# A nanobody against ribosomal protein bL17

The starting design is a nanobody that lays CDR2 along a helical stretch of large ribosomal subunit protein bL17 and reaches with CDR3 toward the neighboring strands.

Target sequence: MRHRIAHRKLNMPVSHRKALLKSLACSLFINKRIKTSLARAKEAQKIIERIITISKKDDTASRRLAFSYLQSKEAVKALYSEELNPVRERNGGYTRIVKIGPRKGDGAEMAVLELVF

Starting nanobody: QVQLQESGGGLVQAGGSLRLSCAASGYTGPFQYMGWYRQAPGKEREFVAAIYLYGVTDYADSVKGRFTISRDNAKNTVYLQMNSLKPEDTAVYYCAASEYPDEPPGYWGQGTQVTVSS

Predicted starting complex, target first:
């Protein structure tokens, strides 16, 4: 049986949280849906929808700004792909969150965050 | 059963370089998070570097500019290139991994010793 060690000194610092949110955003644009905790989905959703708004104008400046958020060439390529055109063309409501119940271990409420086509 | 195996540790003079590797077995997909932690004698284990599935990285301030983390998703392997090594980098280096990017590492290697002499 796996133990969760409650006194672990491996708590993620604030810089980890920023990297985590960038990673979730990258995964969403590349895979179109991600599974994560509800709390992280809500945090990531704010950043993701800002990035989508930026991407509506496809020029060098918008791609550089999107890269500053994502830090992944693969994710920026996915964001500006023809596949994601329907998402970028929406007038808001680019993503949705679907709750899927608690995960094992810490019992965190889990969710699917997905792009709306 | 997931296992993480570190390699590449050893003795090196200050200013030198080492490359650590950590291969995961018993897991069918790429981990969302892979990283390195270290523990020096008499000190607590501390974060060194992490890399997420699509290339986002994070580094402890003490190693920025000297260490580079990378991964090979097909092999489920993470690497730590350590340049400009200092005696204070002496520690046991542990590989860590997580299935979800938003949880603490759930999988750990046994560690590899890195010793940097003056």
């Amino acid at each position: 049986m796996r133990h969760r060690i409650a006194h672990r000194k491996l708590n993620m610092p604030v810089s980890h949280r920023k990297a985590l949110l960038k990673s979730l955003a990258c995964s969403l644009f590349i895979n179109k849906r991600i599974k994560t905790s509800l709390a992280r989905a809500k945090e990531a959703q704010k950043i993701i929808e800002r990035i989508i708004t930026i991407s509506k104008k496809d020029d060098t400046a918008s791609r550089r700004l999107a890269f500053s958020y994502l830090q992944s060439k693969e994710a920026v390529k996915a964001l500006y792909s023809e596949e994601l055109n329907p998402v970028r063309e929406r007038n808001g409501g680019y993503t949705r969150i679907v709750k899927i119940g608690p995960r094992k271990g810490d019992g965190a409420e889990m969710a699917v965050l997905e792009l709306v086509f | 059963q997931v296992q993480l195996q570190e390699s590449g540790g050893g003795l090196v003079q200050a200013g030198g370089s080492l490359r650590l590797s950590c291969a995961a077995s018993g897991y069918t997909g790429p981990f969302q998070y892979m990283g390195w932690y270290r523990q020096a004698p008499g000190k607590e284990r501390e974060f060194v570097a992490a890399i997420y599935l699509y290339g986002v990285t994070d580094y402890a301030d003490s190693v920025k500019g000297r260490f580079t983390i990378s991964r090979d998703n097909a092999k489920n392997t993470v690497y730590l290139q350590m340049n400009s090594l200092k005696p204070e980098d002496t520690a046991v280096y542990y590989c860590a991994a997580s299935e979800y990017p938003d949880e603490p590492p759930g999988y750990w290697g046994q560690g590899t010793q890195v010793t940097v002499s003056s």

Residues are numbered sequentially along each chain, not by an antibody scheme. The structures are computed, and every outcome is a computational prediction of a change in binding, not a measurement.

In CDR2, Tyr52, Tyr54 and Val56 cover the target's helix from Ala19 to Ile30, while Asp58 hydrogen-bonds to the target's Ser15 and His16. In CDR3, Pro101 rests on the target's Leu20 and Leu24, Asp102 hydrogen-bonds to its Thr36 and Ser37, and both Asp102 and Glu103 form salt bridges with its Arg103. The nanobody's framework also takes part, with Tyr37 and Trp108 against the target's Leu10 and Phe47 against its His16.

## The face of the helix

Q32T, in CDR1, is disfavored by the calculation. Gln32 only grazes the target's Ser27, and with threonine the nanobody cannot be placed reliably. So faint a contact does not explain the loss.

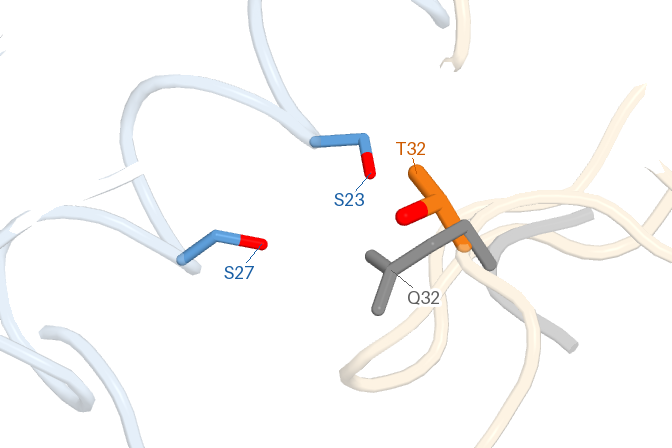
Q32T near the target's Ser23 and Ser27, with the old side chain in gray, the new one in orange and target residues in blue. The close-ups each come from a single predicted structure, whose polar contacts are dashed; a bond that most other predictions lack is treated as absent in the text.

Y52W, in CDR2, is expected to enhance affinity greatly. Tryptophan keeps the tyrosine's contacts with the target's Ala19, Leu20 and Ser23 and extends to His16. Nearby, the nanobody's Tyr33 gains a hydrogen bond to that histidine, and Val56 reaches the target's Ser23. The broader indole ring probably covers this largely nonpolar helical face more completely. This variant becomes the best design so far.

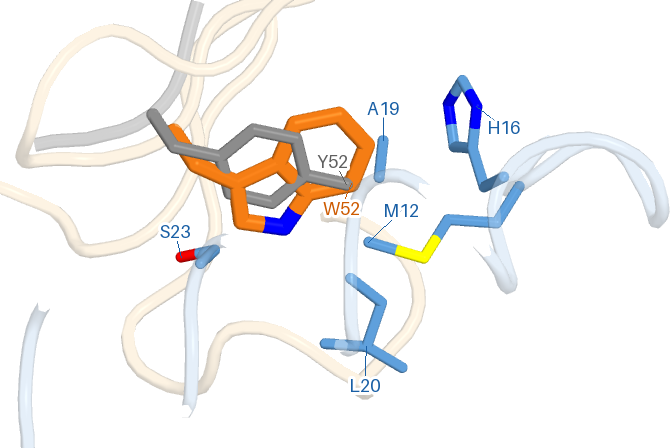
Y52W with the target's Met12, His16, Ala19, Leu20 and Ser23.

## The edges of the site

P105H, in CDR3, leaves the ranking essentially unchanged. Proline brushes the target's Met12, whereas histidine lies against Leu10 in the same loop. The new contact brings no evident advantage, and proline stays for now.

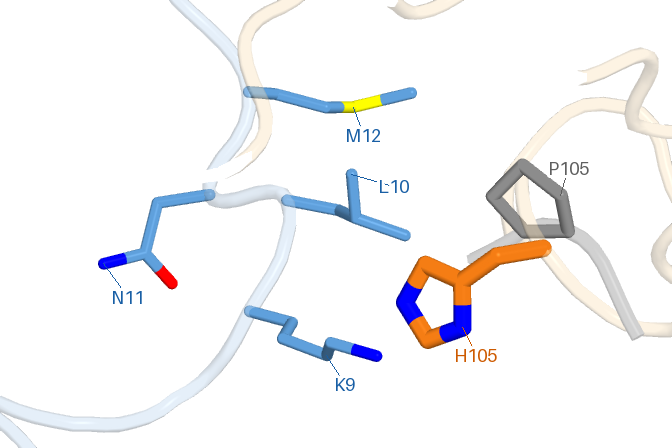
P105H beside the target's loop from Lys9 to Met12.

Y54L, in CDR2, is also neutral in the calculation and is not adopted. Leucine still meets the target's Cys26 and Ser27, but gives up the tyrosine's packing against Ile30 and Glu74 and its hydrogen bond to Asn31. Those outer contacts apparently add little, as is common for interactions that compete with water.

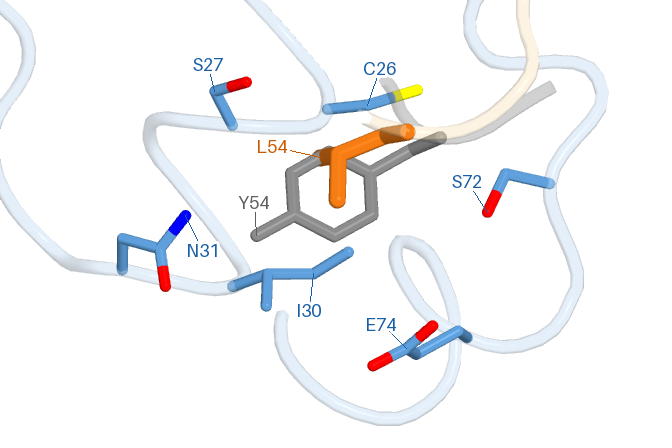
Y54L with the target's Cys26, Ser27, Ile30, Asn31 and Glu74.

## CDR3 and the polar patch

For D102F+P104D, the predicted effect is strongly negative. Phenylalanine retains Asp102's contact with the target's Leu20, but loses the packing against Arg40, the hydrogen bonds to Thr36 and Ser37, and the salt bridge with Arg103. The new Asp104 hydrogen-bonds to the target's His7, which proline had only skimmed. The likely cost is a nonpolar ring in a site suited to a carboxylate, though the two mutations are not tested separately.

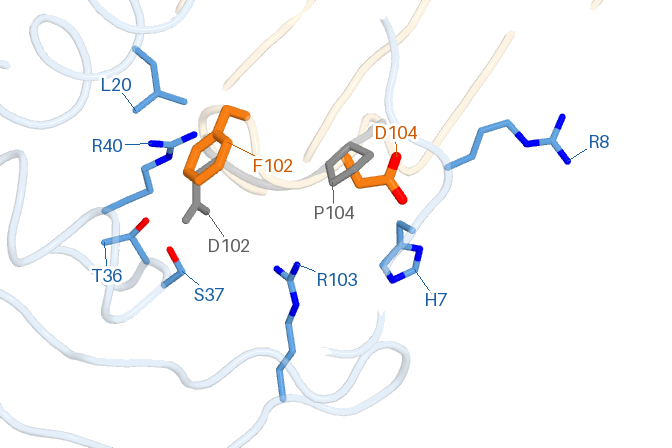
D102F+P104D with the target's His7, Leu20, Thr36, Ser37, Arg40 and Arg103.

## Around the target's His16

W52T+P105L ranks far lower than the best design so far, and yields no dependable model of the complex. Pro105 had little contact to lose, whereas Trp52 spanned the target's helix from His16 to Ser23. Suspicion therefore falls on threonine, which is too small to cover that surface.

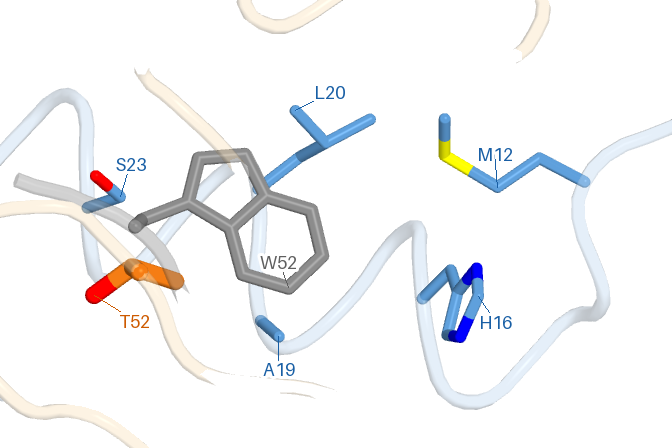
W52T, one mutation of the pair, with the target's His16, Ala19, Leu20 and Ser23.

Y33G+L53G, in CDR1 and CDR2, is strongly disfavored, again without a trustworthy pose. It removes the tyrosine that lies against the target's Met12 and hydrogen-bonds to His16, along with a leucine that merely borders Ser23. Glycines also add backbone flexibility, so both lost packing and looser loops may contribute.

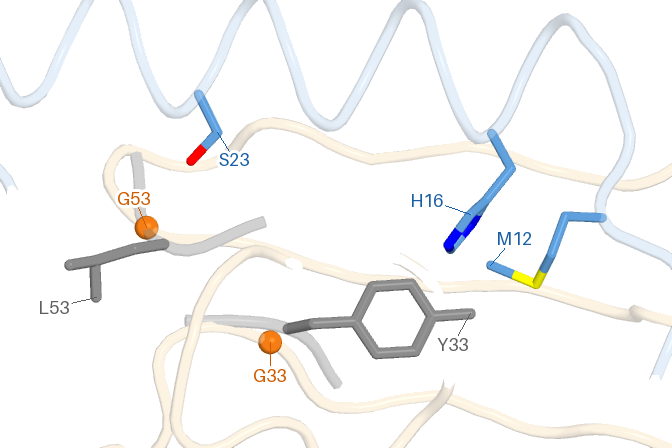
Y33G+L53G with the target's Met12, His16 and Ser23.

Y33F+W52V is expected to reduce affinity sharply, and its position on the target is uncertain. Phenylalanine lacks the hydroxyl with which Tyr33 can bond to the target's His16, while valine is nonpolar but much smaller than tryptophan. The pair plausibly weakens the cover over this histidine from both sides.

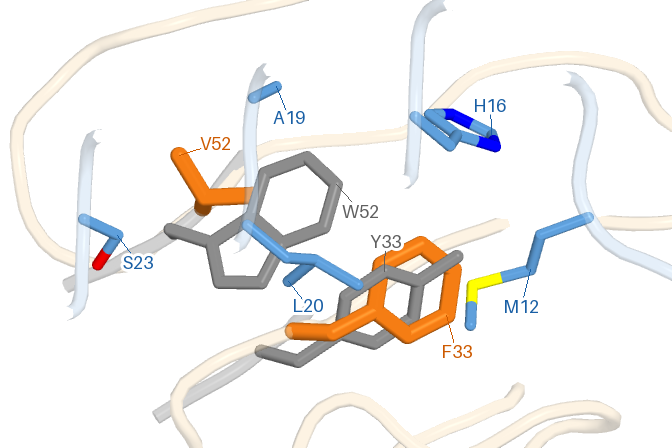
Y33F+W52V with the target's Met12, His16, Ala19, Leu20 and Ser23.

## CDR3 near the target's Arg103

P104Y is favored by the calculation and is carried forward. Proline lay loosely near the target's His7, Asn11 and Met12, but tyrosine settles against its Arg103 and Asp106, and the pose shifts. The nanobody's Tyr37 and Phe47 now reach the target's Met12, and Gln32 hydrogen-bonds to its Ser27. In exchange, Tyr33 loses its bond to the target's His16, and Pro101 and Asp102 leave its Leu20. Aromatic rings pair well with arginine, although the benefit may come as much from the reseating.

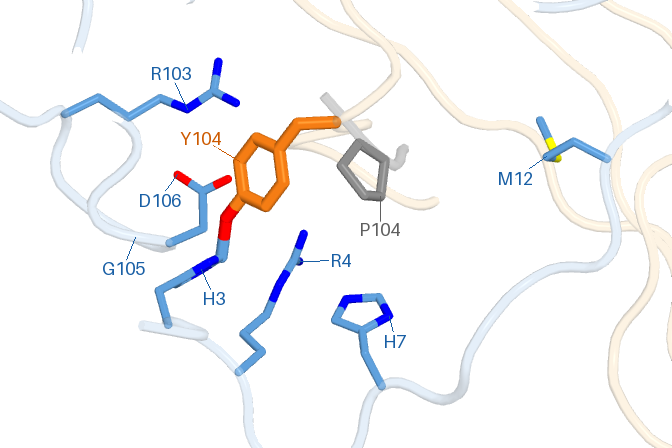
P104Y with the target's His7, Met12, Arg103 and Asp106.

E103D+P105H ranks higher still, and both mutations are kept. By this stage the nanobody's Glu103 touches the target's Leu20 and forms a salt bridge with Arg40; the shorter aspartate instead lies against the target's Arg103. His105 just reaches the target's Arg4, where proline had no lasting contact. Tyr33 recovers its bond to the target's His16, Asp102 returns to its Leu20, and framework Arg45 meets its His7. Meanwhile Gln32, Tyr100 and Pro101 release the target's Ser27, Lys35 and Ile34, respectively. P105H was neutral earlier, but the surrounding loop has since changed, so neither mutation can take sole credit.

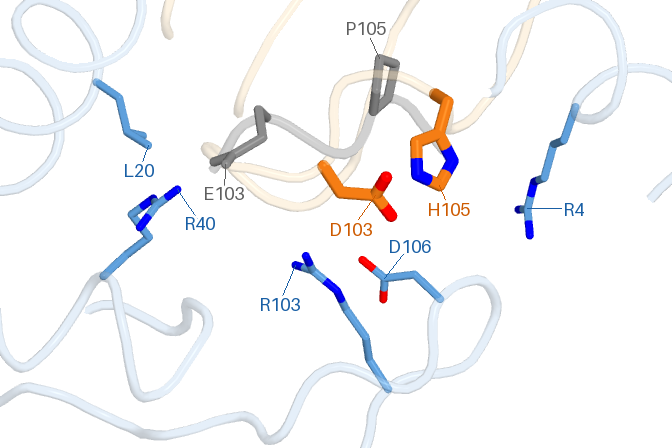
E103D+P105H with the target's Arg4, Leu20, Arg40 and Arg103.

## Across the helix and the strands

W52L+D102Y has a large negative predicted effect, with no reliable pose. Leucine offers the target's helix less surface than tryptophan does. Tyrosine can form hydrogen bonds, but it is bulky and uncharged, and probably cannot reproduce Asp102's network with the target's Thr36, Ser37 and Arg103.

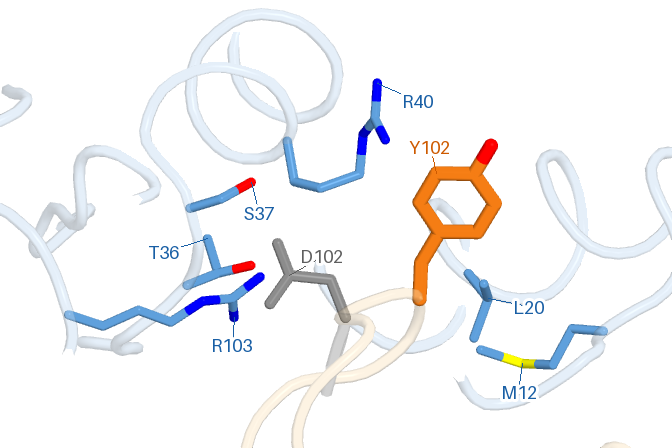
D102Y, one mutation of the pair, with the target's Thr36, Ser37, Arg40 and Arg103.

V56W+D102N likewise ranks far lower and cannot be placed with confidence. Asparagine preserves the size of Asp102 but cannot form its salt bridge, which suggests that charge matters. However, tryptophan may also crowd the target's Ala19, Lys22 and Ser23, where valine fitted, and either change could be responsible.

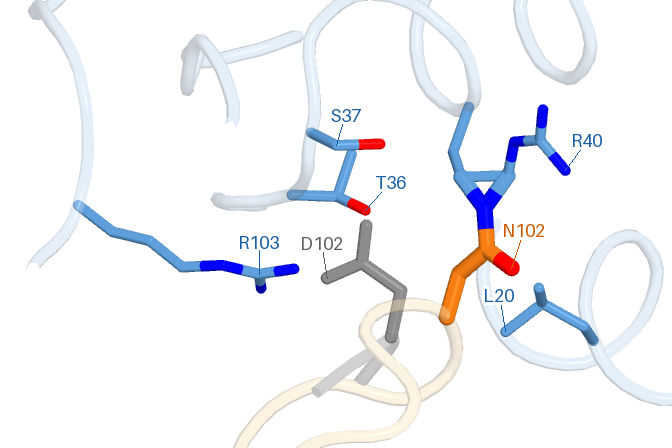
D102N, one mutation of the pair, with the target's Thr36, Ser37, Arg40 and Arg103.

The calculation strongly disfavors W52T+P101L. In a shifted pose, Thr52 hydrogen-bonds to the target's Ser23 but abandons His16, Ala19 and Leu20. Leu101 keeps the proline's contacts with the target's Leu20 and Leu24, adds Ser23, and makes a backbone hydrogen bond to Thr36. The framework loses touch with the target's Met12 and His7. The new hydrogen bonds seem a poor exchange for the broad packing of tryptophan.

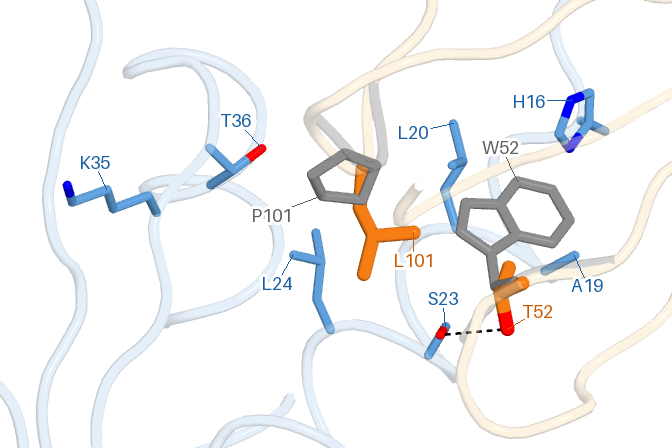
W52T+P101L with the target's His16, Ala19, Leu20, Ser23, Leu24 and Thr36.

A50N+D103T is expected to reduce affinity substantially. Position 50 in CDR2 makes only glancing contact with the target's His16 before and after, while Thr103 leaves the target's Arg103 for Met12. As the pose moves, the nanobody's Tyr33 loses the target's His16 and Tyr37 loses its Met12, despite renewed contacts with its Ser27, Ile34 and Lys35. Removing an acid near the target's arginines may be costly, but a role for Asn50 cannot be excluded.

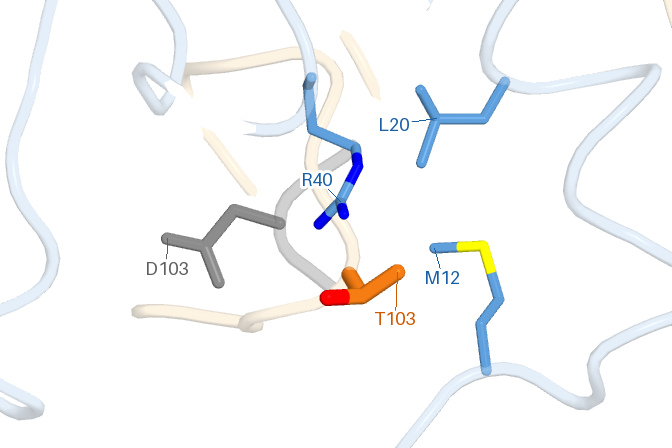
D103T, one mutation of the pair, with the target's Met12, Leu20 and Arg40 and the old nanobody laid onto the new pose.

## The tyrosines of CDR1 and CDR3

Y33L ranks lower than the best design so far. Tyrosine both packs against and hydrogen-bonds to the target's His16, whereas leucine holds no steady contact. The nanobody shifts, gaining contacts with the target's Ser27, Ile34 and Lys35 while losing others with its His7, Met12 and Leu20. Since P104Y was favored even without this hydrogen bond, the ring's packing probably matters as well as its hydroxyl.

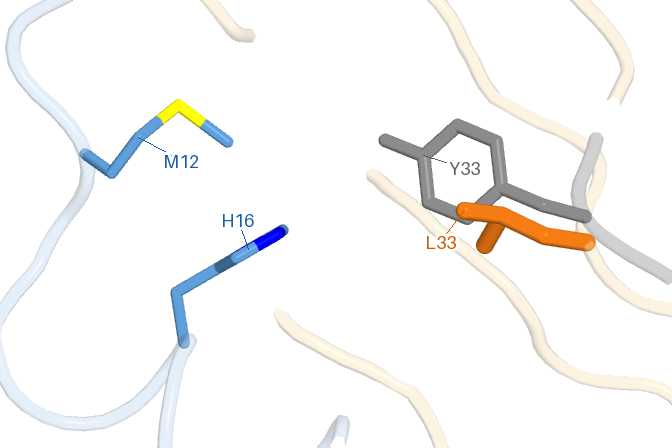
Y33L with the target's Met12 and His16.

The predicted effect of Y100N is negative too. Tyr100 lies against the target's Arg103 and Met110, but asparagine hardly reaches the arginine. In the altered pose, the nanobody's Tyr33 takes up the target's Leu10 and Met12 as Tyr37 loses them. A small amide seems unable to replace the flat surface that a ring offers to arginine and methionine.

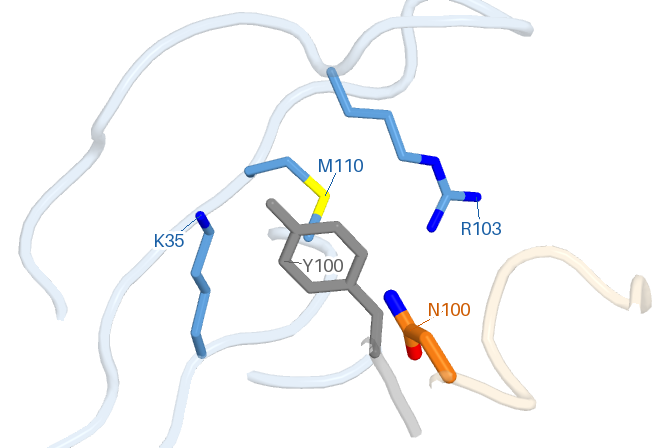
Y100N with the target's Lys35, Arg103 and Met110.

## The tip of CDR2

Y54V+V56I is expected to enhance affinity and is adopted. Tyr54 had reached the target's Ser27, Ile30 and Asn31, hydrogen-bonding to the last; valine sits instead against Ser23, Cys26 and Ser27. Ile56 meets the target's Ala19, Lys22 and Ser23 as valine did, with an extra carbon, while the nanobody's Arg45 loses the target's His7. The branched side chains may fit the helix more snugly, though their separate contributions are unknown.

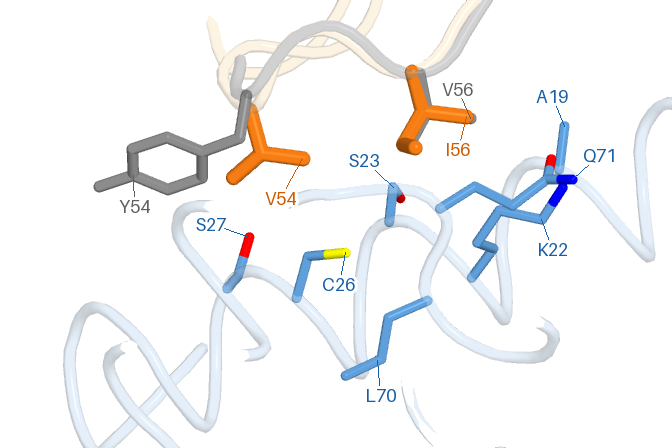
Y54V+V56I with the target's Ala19, Lys22, Ser23, Cys26 and Ser27.

## The interface as a whole

The best design overall carries Y52W+Y54V+V56I+E103D+P104Y+P105H. It ranks far higher than the start, and its interface is predicted with confidence. In this model Tyr104 lies against the target's Met12 and His16, and His105 against its Leu10, so the partners of both have changed since their introduction.

Final nanobody: QVQLQESGGGLVQAGGSLRLSCAASGYTGPFQYMGWYRQAPGKEREFVAAIWLVGITDYADSVKGRFTISRDNAKNTVYLQMNSLKPEDTAVYYCAASEYPDDYHGYWGQGTQVTVSS

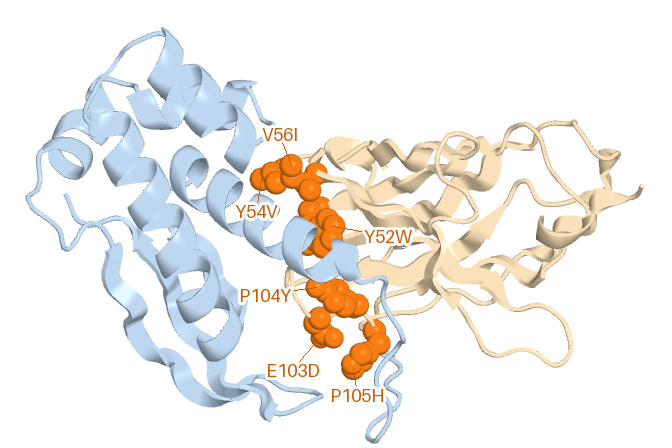
The final complex, with the target in pale blue, the nanobody in pale orange and side chains that differ from the start as orange spheres.

On the target's helix, the predictions favor a large aromatic side chain at nanobody position 52, where tryptophan gives the clearest single gain, and tyrosine at 33 against the target's His16. Compact aliphatic residues suit 54 and 56 as a pair. Toward the target's strands, the predictions favor aspartate at 102 for Thr36, Ser37 and Arg103, an acid at 103, and tyrosine at 100 for the target's Arg103 and Met110. Tyrosine is also preferred at 104, near the framework residues that hold the target's Leu10 and Met12.

The calculation argues against shrinking 33, 52 or 100, placing threonine at 32, or removing the charge at 102 or 103, although the evidence for shrinking 52 and for losing either acid comes only from paired mutations. Overall, it favors broad packing on the helix and acidic groups beside the target's arginines over additional hydrogen bonds at the rim.